# Replacements in a nanobody against a EutN/CcmL family protein

The target is a bacterial EutN/CcmL family microcompartment protein.

Target sequence: MFLAKVLGSMVSTQKDKNLVGLKMLVVQPVNVETLQPEGKPLIAVDSVGAGEGSVVMVVTGSSARNTTLTRSAPTDATIVAIVDNVEVAGRMVYKGNAGL

Starting nanobody (VHH), numbered sequentially along the chain: QVQLVESGGGVVQTGDSLMLSCTVSGHIFRKNDAGWFRQTPRKQREFVAAISSTGVLKIYGNSVKGRFTVSRDNAKNMVYLRMNSLKPEDTAVYFCAVIVPRKDDGGPLAPHFYWGQGTQVTVSS

The predicted pose of the binder on its target:
Amino acid sequence: MFLAKVLGSMVSTQKDKNLVGLKMLVVQPVNVETLQPEGKPLIAVDSVGAGEGSVVMVVTGSSARNTTLTRSAPTDATIVAIVDNVEVAGRMVYKGNAGL
Amino acid sequence: QVQLVESGGGVVQTGDSLMLSCTVSGHIFRKNDAGWFRQTPRKQREFVAAISSTGVLKIYGNSVKGRFTVSRDNAKNMVYLRMNSLKPEDTAVYFCAVIVPRKDDGGPLAPHFYWGQGTQVTVSS
């Protein structure tokens, strides 16, 4: 699992039938200690209704490759929780207050 | 083959503390992240807390606001949830989970969760 910040929804000018019914968000991986951006943004399936600016828990899987989604987004990632607090080595490094 | 068994649930009063334990049999625990979820009737499971395989990273849901602490003992294959300042809203069935990356050849995009059977926590006003 890793932490990321939701940057926004995925906007497509093309309606991909394989993406219908899937909620897709653009997430920026963050360093767990600093919450600064770390690595490239990616597309994740949202299973929890996360909003822009939320800190989220993302789990990657070695799921079967989805060739439709790999062209527009890496879809191995799923948002499984909205994170309110993060603790690293006994130190609280993030305390969310947005509540959405 | 993999079994998760929660314990430590019960009936307590508002403001009390309680410690839940989960024993994980099998060989998947030490290499994987673990966590706690809870469920009330008519609602989907709610995320409570998660802990990385090393125990260094701990993540908490918005409903616990620093009242709960997750920990693990990799030598004993156990994950714990210490719950302080309990409120009636914390009444639920608590499930431990081990979160395993999805296999390369599997179906949906969701990760694999191994779940325990749950332990009831009831907080009286």
């Amino acid at each position: 699992m890793f932490l990321a910040k939701v940057l926004g929804s995925m906007v497509s000018t093309q309606k991909d039938k394989n993406l219908v019914g899937l909620k897709m968000l653009v997430v920026q991986p963050v360093n767990v200690e600093t919450l600064q951006p770390e690595g490239k943004p990616l597309i994740a399936v949202d299973s929890v209704g996360a909003g822009e600016g939320s800190v989220v828990m993302v789990v990657t899987g070695s799921s079967a490759r989805n060739t439709t989604l790999t062209r527009s987004a890496p879809t191995d990632a799923t948002i499984v929780a909205i994170v309110d607090n993060v603790e690293v080595a006994g130190r609280m490094v993030y305390k969310g207050n947005a509540g959405l | 083959q993999v079994q998760l068994v929660e314990s430590g649930g019960g009936v307590v009063q508002t403001g009390d503390s309680l410690m839940l334990s989960c024993t994980v049999s099998g060989h998947i625990f030490r290499k994987n992240d673990a966590g706690w979820f809870r469920q009330t009737p008519r609602k989907q499971r709610e995320f409570v807390a998660a802990i990385s395989s090393t125990g260094v990273l701990k993540i908490y849901g918005n409903s616990v606001k620093g009242r709960f602490t997750v920990s693990r003992d990799n030598a004993k294959n156990m994950v714990y949830l210490r719950m302080n300042s309990l409120k009636p809203e914390d009444t639920a069935v608590y499930f431990c989970a081990v979160i395993v990356p999805r296999k390369d050849d599997g179906g949906p995009l969701a990760p694999h969760f191994y779940w325990g059977q749950g332990t009831q926590v009831t907080v009286s006003s």

All structures and binding outcomes here are computed, and only experiments could confirm them.

## Round 1: p.Ile51Gln

Taken alone, the p.Ile51Gln variant may well bind about as tightly as the starting design, our first parent sequence. In the binder's CDR2 loop, both isoleucine and glutamine only graze target Met1, which probably explains why polarity matters little here. Elsewhere, binder Pro111 gains contact with target Gly61, while binder Ala50 loses target Met57. The replacement is not kept.

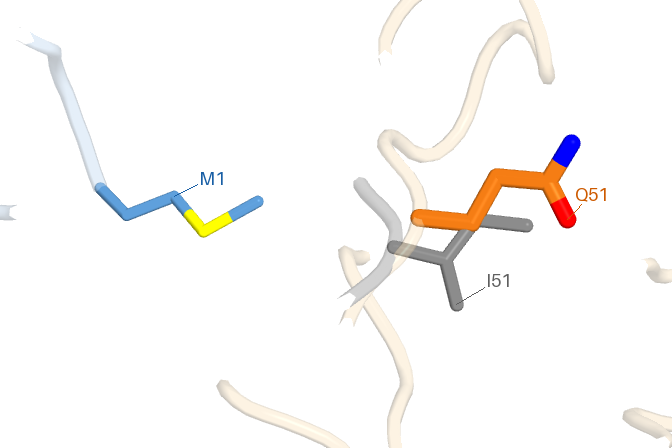
Replacement p.Ile51Gln beside target Met1, with the old side chain gray, the new one orange and the target blue. Dashes in these pictures mark polar contacts in a single prediction; the description keeps to bonds found in a majority of the models.

## Round 2: p.Leu109Tyr

What p.Leu109Tyr does to predicted binding is leave it essentially as is. The CDR3 leucine brushes target Ser63 and Thr75. Tyrosine rests against target Leu19 and Thr75, and its backbone forms a hydrogen bond to target Thr78. Added contacts need not bring a net benefit, and the parent sequence keeps leucine.

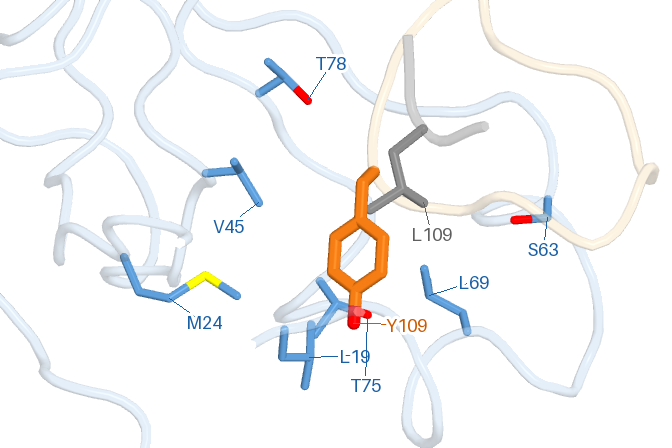
Replacement p.Leu109Tyr among target Leu19, Val45, Ser63, Thr75 and Thr78.

## Round 3: p.Asp33Gln

With p.Asp33Gln on the binder, predicted affinity decreases relative to the parent sequence. Asp33, in CDR1, lies against target Met1 and hydrogen-bonds to its backbone. Glutamine is longer and uncharged, so it may fit this spot poorly, although the variant cannot be placed reliably on the target. Aspartate stays.

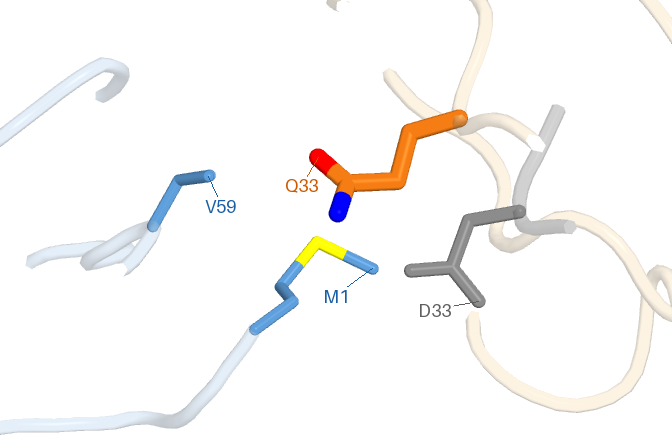
Replacement p.Asp33Gln near target Met1 and Val59.

## Round 4: p.Lys58Pro

On its own, p.Lys58Pro is expected to make binding less tight than in the parent sequence. Binder Lys58, in CDR2, engages target Glu87 through packing, a salt bridge and backbone-to-backbone hydrogen bonding. The variant has no dependable bound structure, but proline lacks an amide hydrogen and restricts the chain, so it plausibly disrupts the backbone pairing. It is dropped.

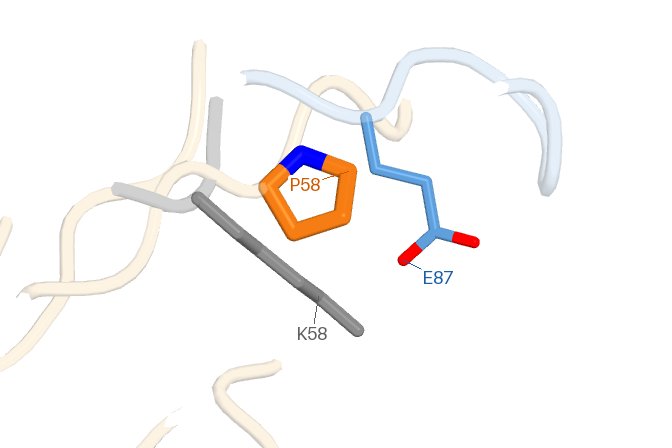
Replacement p.Lys58Pro opposite target Glu87.

## Round 5: p.Ala50Leu and p.Asp104Leu

Together, p.Ala50Leu and p.Asp104Leu weaken predicted binding. Binder Ala50 in CDR2 nestles against target Met1 and Met57, whereas Asp104 in CDR3 only skims target Ser62 and Ala64. Leucine might crowd the methionines, but the variant's placement is uncertain and either change could be responsible. Neither is kept.

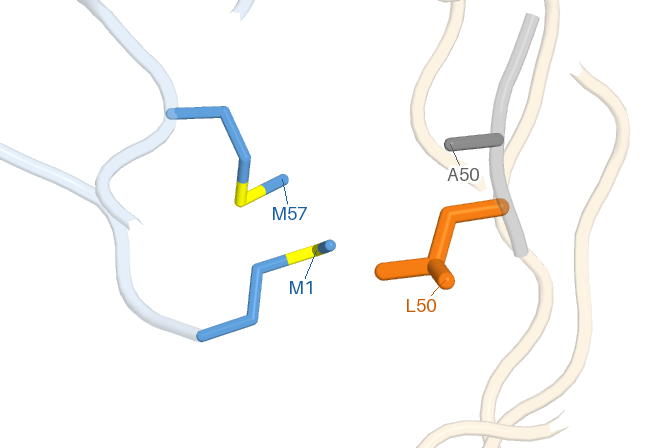
Replacement p.Ala50Leu beside target Met1 and Met57.

## Round 6: p.Leu57Ser and p.Gly106Leu

For the binder carrying p.Leu57Ser and p.Gly106Leu, computed affinity falls below that of the parent sequence. Leu57 in CDR2 makes a hydrophobic contact with target Val32, while Gly106 in CDR3 has no lasting partner. Serine may give up that contact, and replacing glycine may restrict the loop. No reliable complex emerges to test either idea, and both replacements are discarded.

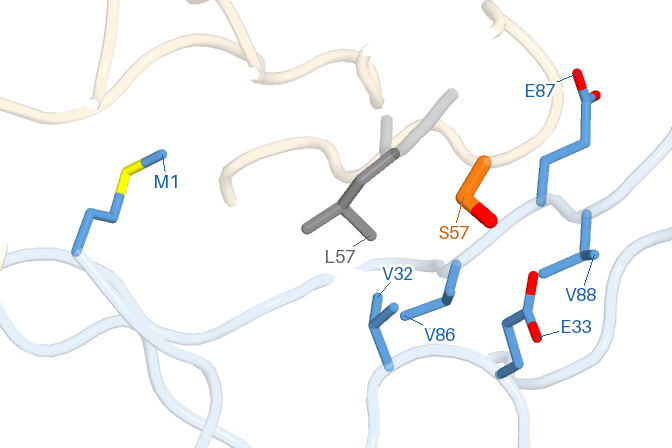
Replacement p.Leu57Ser among target Met1, Val32, Val86 and Val88.

## Round 7: p.Ile99Phe

By itself, the p.Ile99Phe variant is predicted to bind about as tightly as the parent sequence. Ile99 in CDR3 hardly reaches target Val59. The larger phenylalanine lies against both target Met57 and Val59, and binder Pro111 picks up target Thr78. These contacts do not explain the lack of gain. Isoleucine stays.

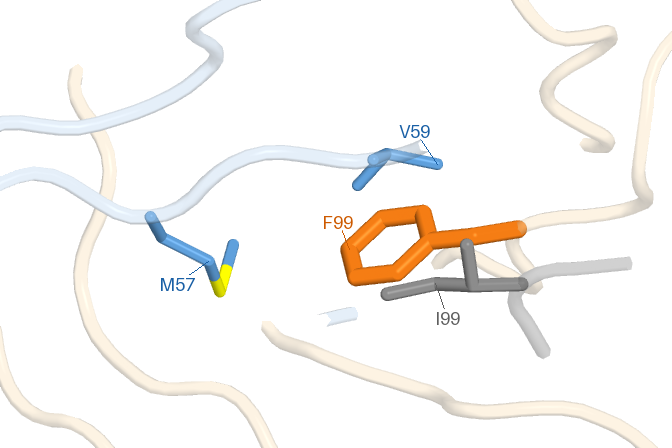
Replacement p.Ile99Phe beside target Met57 and Val59.

## Round 8: p.Ile59Val

What p.Ile59Val does to modelled binding is strengthen it. This CDR2 isoleucine meets a hydrophobic patch of target Met1, Leu3, Met57 and Val83. Valine, one carbon smaller, sits against target Val83 and Val86, and binder Phe113 now reaches target Val80. The smaller side chain may let the binder settle more comfortably while keeping the contact nonpolar. This variant becomes the parent sequence.

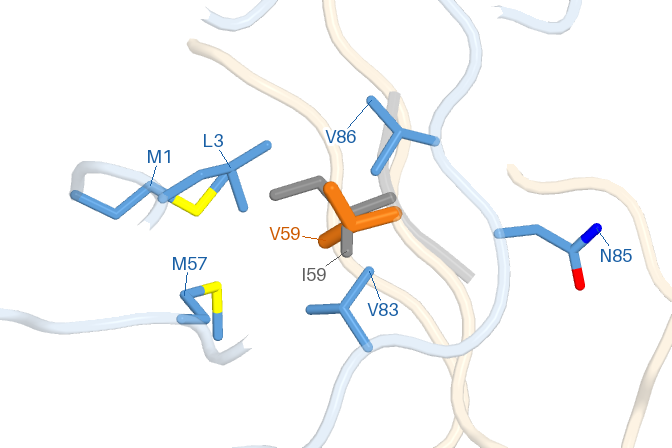
Replacement p.Ile59Val among target Met1, Leu3, Met57, Val83 and Val86.

## Round 9: p.Asp33Arg

With p.Asp33Arg on the binder, predicted affinity drops far below that of the parent sequence. Aspartate hydrogen-bonds to the backbone of target Met1, while the arginine variant finds no convincing bound arrangement. Met1 begins the target chain, where an amino group can carry positive charge. That could explain why neutral glutamine is unfavorable and long, positive arginine more so. Aspartate stays.

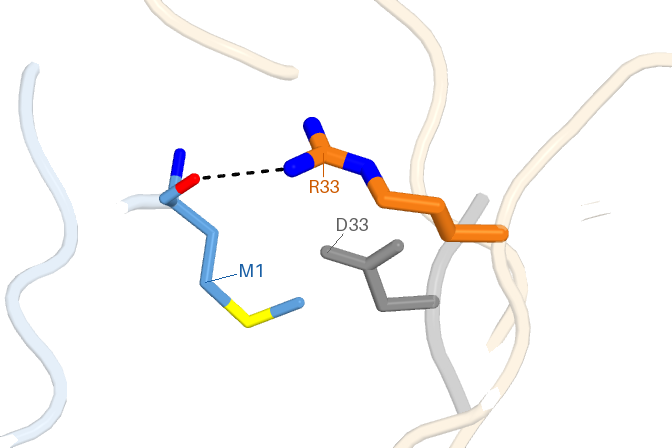
Replacement p.Asp33Arg next to target Met1.

## Round 10: p.Val59Ile and p.Ile99Val

Taken as a pair, p.Val59Ile and p.Ile99Val are expected to give much looser binding than the parent sequence. Before the change, binder Val59 contacts target Val83 and Val86, and binder Ile99 rests on the target's own Val59. Afterward, the binder cannot be positioned with confidence. The first replacement undoes round 8, and the second may add to the loss by shortening a hydrophobic side chain. Both are rejected.

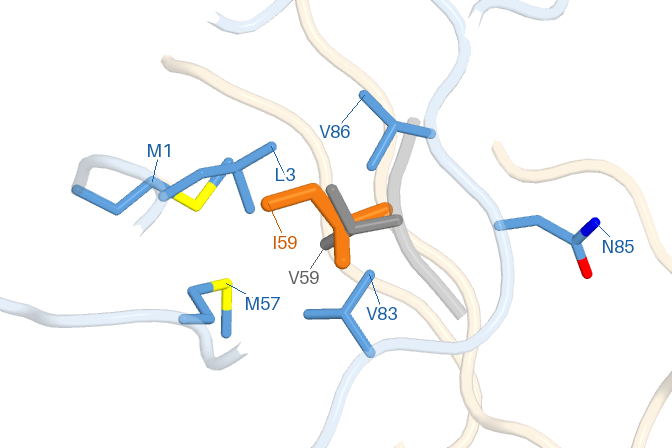
Replacement p.Val59Ile among target Met1, Met57, Val83 and Val86.

## Round 11: p.Lys58Ala and p.Pro108Ile

The joint effect of p.Lys58Ala and p.Pro108Ile is to strengthen predicted binding. Binder Ala58 gives up lysine's packing against target Glu87 but preserves the backbone pairing, and binder Tyr60 now touches and hydrogen-bonds to that glutamate. In CDR3, Ile108 reaches target Leu19, where proline had no stable contact.

Neither replacement can take sole credit. Still, the contrast with proline in round 4 suggests that binder position 58 matters chiefly through its backbone. Both enter the parent sequence.

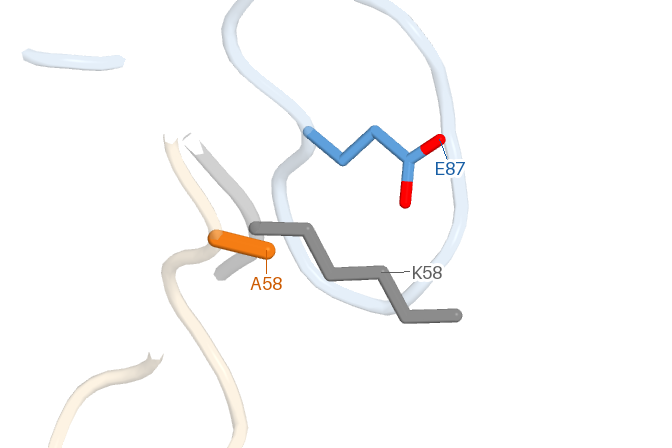
Replacement p.Lys58Ala opposite target Glu87.

## Round 12: p.Ser52Asp

With p.Ser52Asp on the binder, computed affinity increases relative to the parent sequence. The CDR2 serine only grazes target Met1, whereas aspartate fits against it. Another negative charge near the target's amino terminus may help, although the model shows closer packing and no new salt bridge. Asp52 is carried forward.

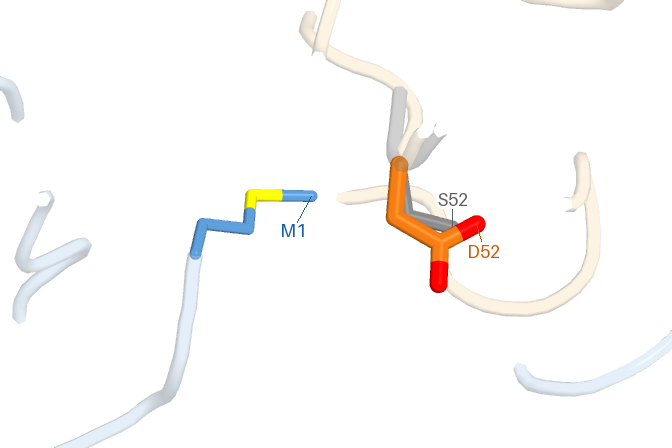
Replacement p.Ser52Asp beside target Met1.

## Round 13: p.Ala110Met

Taken alone, the p.Ala110Met variant is predicted to bind far less tightly than the parent sequence. The CDR3 alanine skims target Thr78, and methionine adds only a glancing contact with target Val45. Binder Lys65 also loses its contact with target Leu100. The longer side chain may disturb the loop, but these small changes hardly account for so large a loss. Alanine stays.

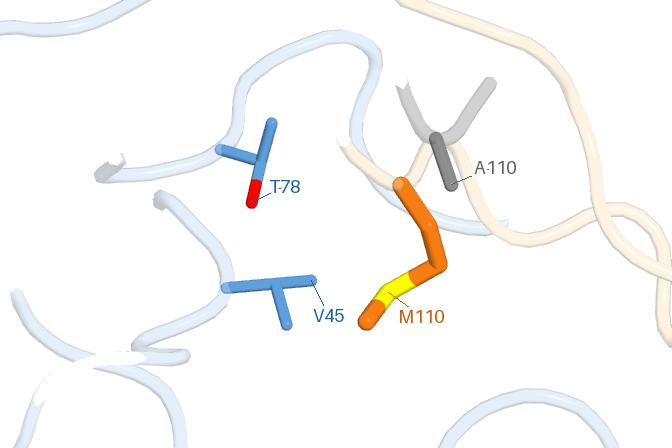
Replacement p.Ala110Met near target Val45 and Thr78.

## Round 14: p.Asp33Pro and p.Leu109Ile

What p.Asp33Pro and p.Leu109Ile do to modelled binding is weaken it. Binder Pro33 still touches target Met1 but lacks aspartate's hydrogen bond. Binder Leu109 by now leans on target Asp76, whereas isoleucine, branching closer to the backbone, only brushes target Thr75 and Thr78. Binder Lys65 again loses target Leu100. Either replacement could be costly, and neither is kept.

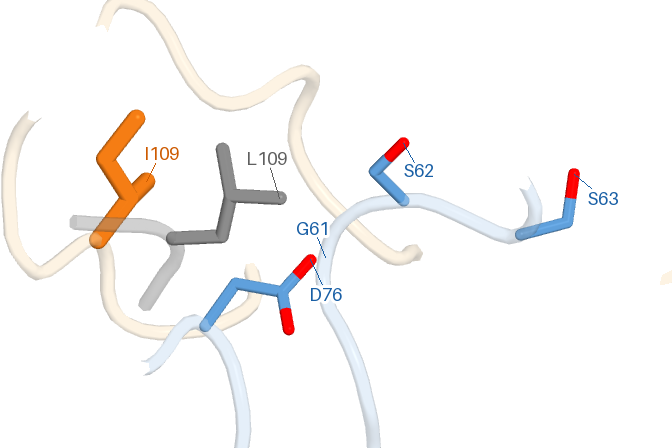
Replacement p.Leu109Ile near target Gly61, Ser62, Ser63 and Asp76.

## Round 15: p.Val59Ile

With only p.Val59Ile on the binder, predicted affinity decreases sharply relative to the parent sequence. Valine contacts target Met1 and Val83, and isoleucine adds target Met57 and Val86. Meanwhile, target Met1 trades its contact with binder Asp52 for one with binder Ala50, and binder Lys65 parts from target Leu100. As round 8 suggests, the extra carbon may shift the surrounding interface unfavorably, even though isoleucine itself touches more. Valine stays.

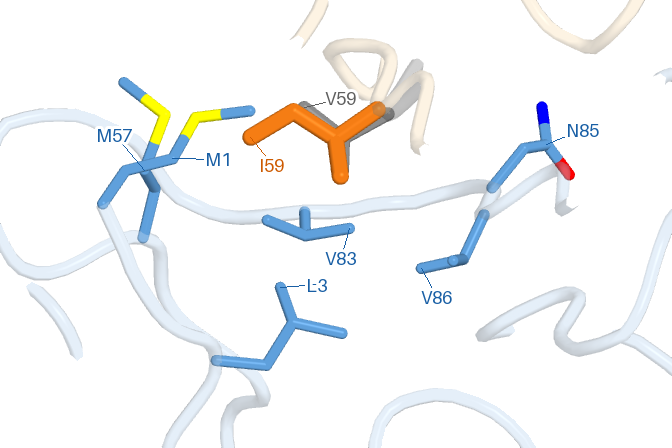
Replacement p.Val59Ile beside target Met1, Leu3, Met57, Val83 and Val86.

## Round 16: p.Lys103Tyr and p.Gly106Tyr

Taken together, p.Lys103Tyr and p.Gly106Tyr are expected to give tighter binding than the parent sequence. Neither original CDR3 residue holds a consistent contact. Tyr103 now lies against target Gly61, Arg65 and Asp76, hydrogen-bonding to the arginine and aspartate, while Tyr106 rests on target Asn18. Tyrosine plausibly suits this polar surface because it combines a broad ring with a hydroxyl that can donate or accept hydrogen bonds.

Other contacts shift too. Target Val59 exchanges binder Ile99 for binder Pro101 and Leu109, Pro101 leaves target Thr60, and binder Asp33 reaches target Met57. The tyrosines' separate contributions are unknown, and both join the parent sequence.

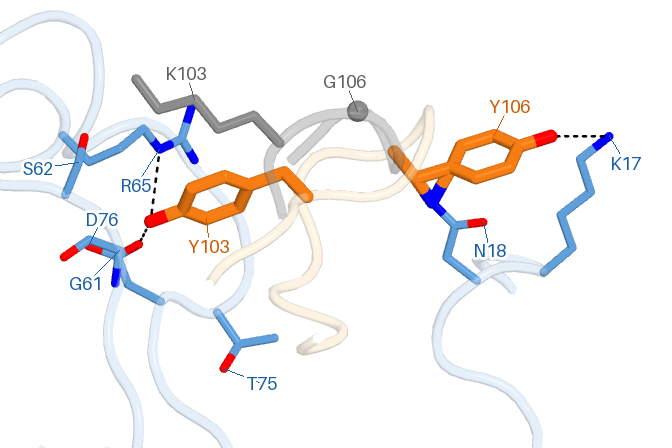
Replacements p.Lys103Tyr and p.Gly106Tyr near target Asn18, Gly61, Arg65 and Asp76, with the old binder overlaid on the new pose.

## Round 17: p.Asp105Glu and p.Ala110Met

The combined effect of p.Asp105Glu and p.Ala110Met is to weaken predicted binding. Neither CDR3 position steadily touches the target before or after, so contacts offer no explanation. Round 13 casts suspicion on methionine without clearing glutamate. The parent sequence is unchanged.

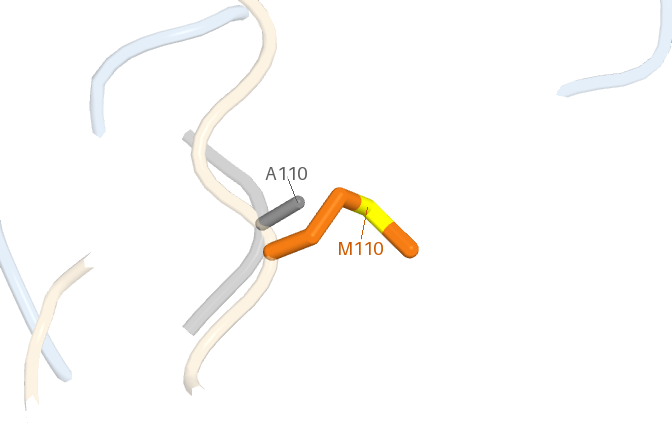
Replacement p.Ala110Met, with no target residue close enough to draw.

## Round 18: p.Ile51Gln

With p.Ile51Gln on the current binder, computed affinity roughly matches that of the parent sequence. As in round 1, either side chain just brushes target Met1. Binder Tyr103 gains a hydrogen bond to the backbone of target Ser62, while binder Ile108 loses target Thr75. Isoleucine is retained.

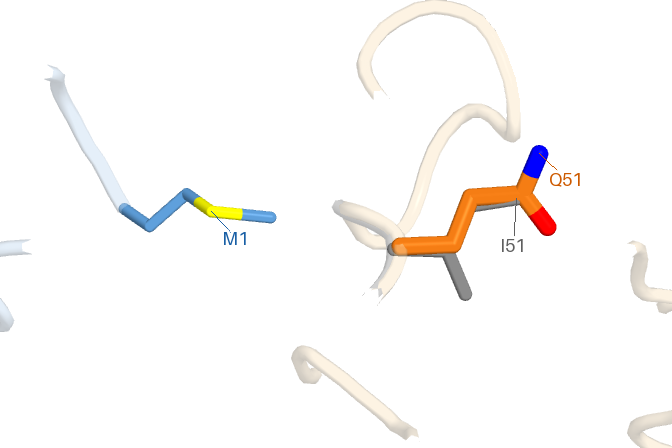
Replacement p.Ile51Gln next to target Met1.

## Round 19: p.Pro111Ser

On its own, the p.Pro111Ser variant is predicted to bind less tightly than the parent sequence. The CDR3 proline sits against target Val59, Thr78 and Val80, all of which serine scarcely reaches. Binder Leu109 also shifts from target Val59 to Gly61. Proline's rigid, nonpolar ring probably both covers this largely hydrophobic patch and steadies the loop. Proline stays.

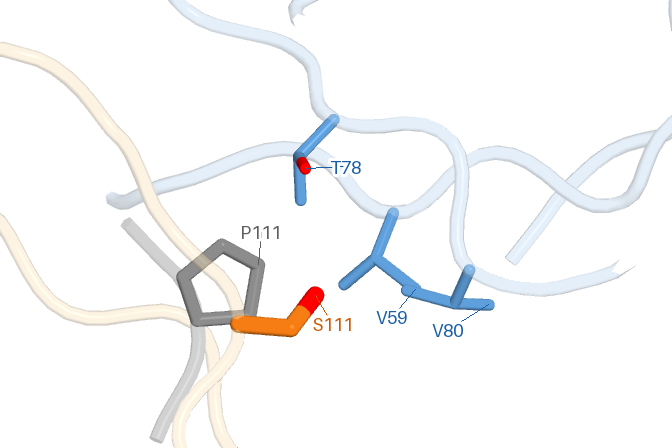
Replacement p.Pro111Ser beside target Val59, Thr78 and Val80.

## The resulting design

The best design is the parent sequence from round 16, carrying p.Ser52Asp, p.Lys58Ala, p.Ile59Val, p.Lys103Tyr, p.Gly106Tyr and p.Pro108Ile. Its predicted binding is far better than the starting design's, and its interface is modelled with moderate confidence.

Final sequence: QVQLVESGGGVVQTGDSLMLSCTVSGHIFRKNDAGWFRQTPRKQREFVAAIDSTGVLAVYGNSVKGRFTVSRDNAKNMVYLRMNSLKPEDTAVYFCAVIVPRYDDYGILAPHFYWGQGTQVTVSS

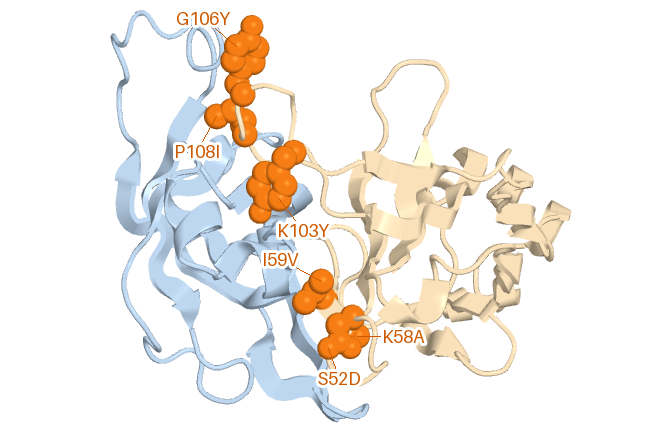
The whole final complex, with the target pale blue, the binder pale orange and side chains that differ from the start as orange spheres.

## What this target wants from a binder

The predictions favor a binder that pairs its backbone at Val56, Ala58 and Tyr60 with the target stretch from Asp84 to Ala89. Within that binder segment, position 59 prefers valine to the bulkier isoleucine against target Val83, and hydrophobic Leu57 covers target Val32. Around target Met1, they favor short acidic side chains at binder positions 33 and 52.

In CDR3, the favored design places nonpolar Ile108 against target Leu19 and Leu22, and spreads Leu109, Pro111 and Phe113 over the surface around target Val59 and Val80. Tyrosines at binder positions 103 and 106 reach polar target Arg65, Asp76 and Asn18. Support for these tyrosines, as for Ala58 and Ile108, comes only from paired replacements.

On the binder, the predictions argue against replacing Asp33, especially with arginine, and against proline at 58, isoleucine at 59, methionine at 110 and serine at 111. Enlarging Ala50 or making Leu57 polar is suspect, though neither is tested alone. Glutamine at 51 and aromatic rings at 99 or 109 bring no clear predicted gain, so additional contact is not by itself a reason to keep a replacement.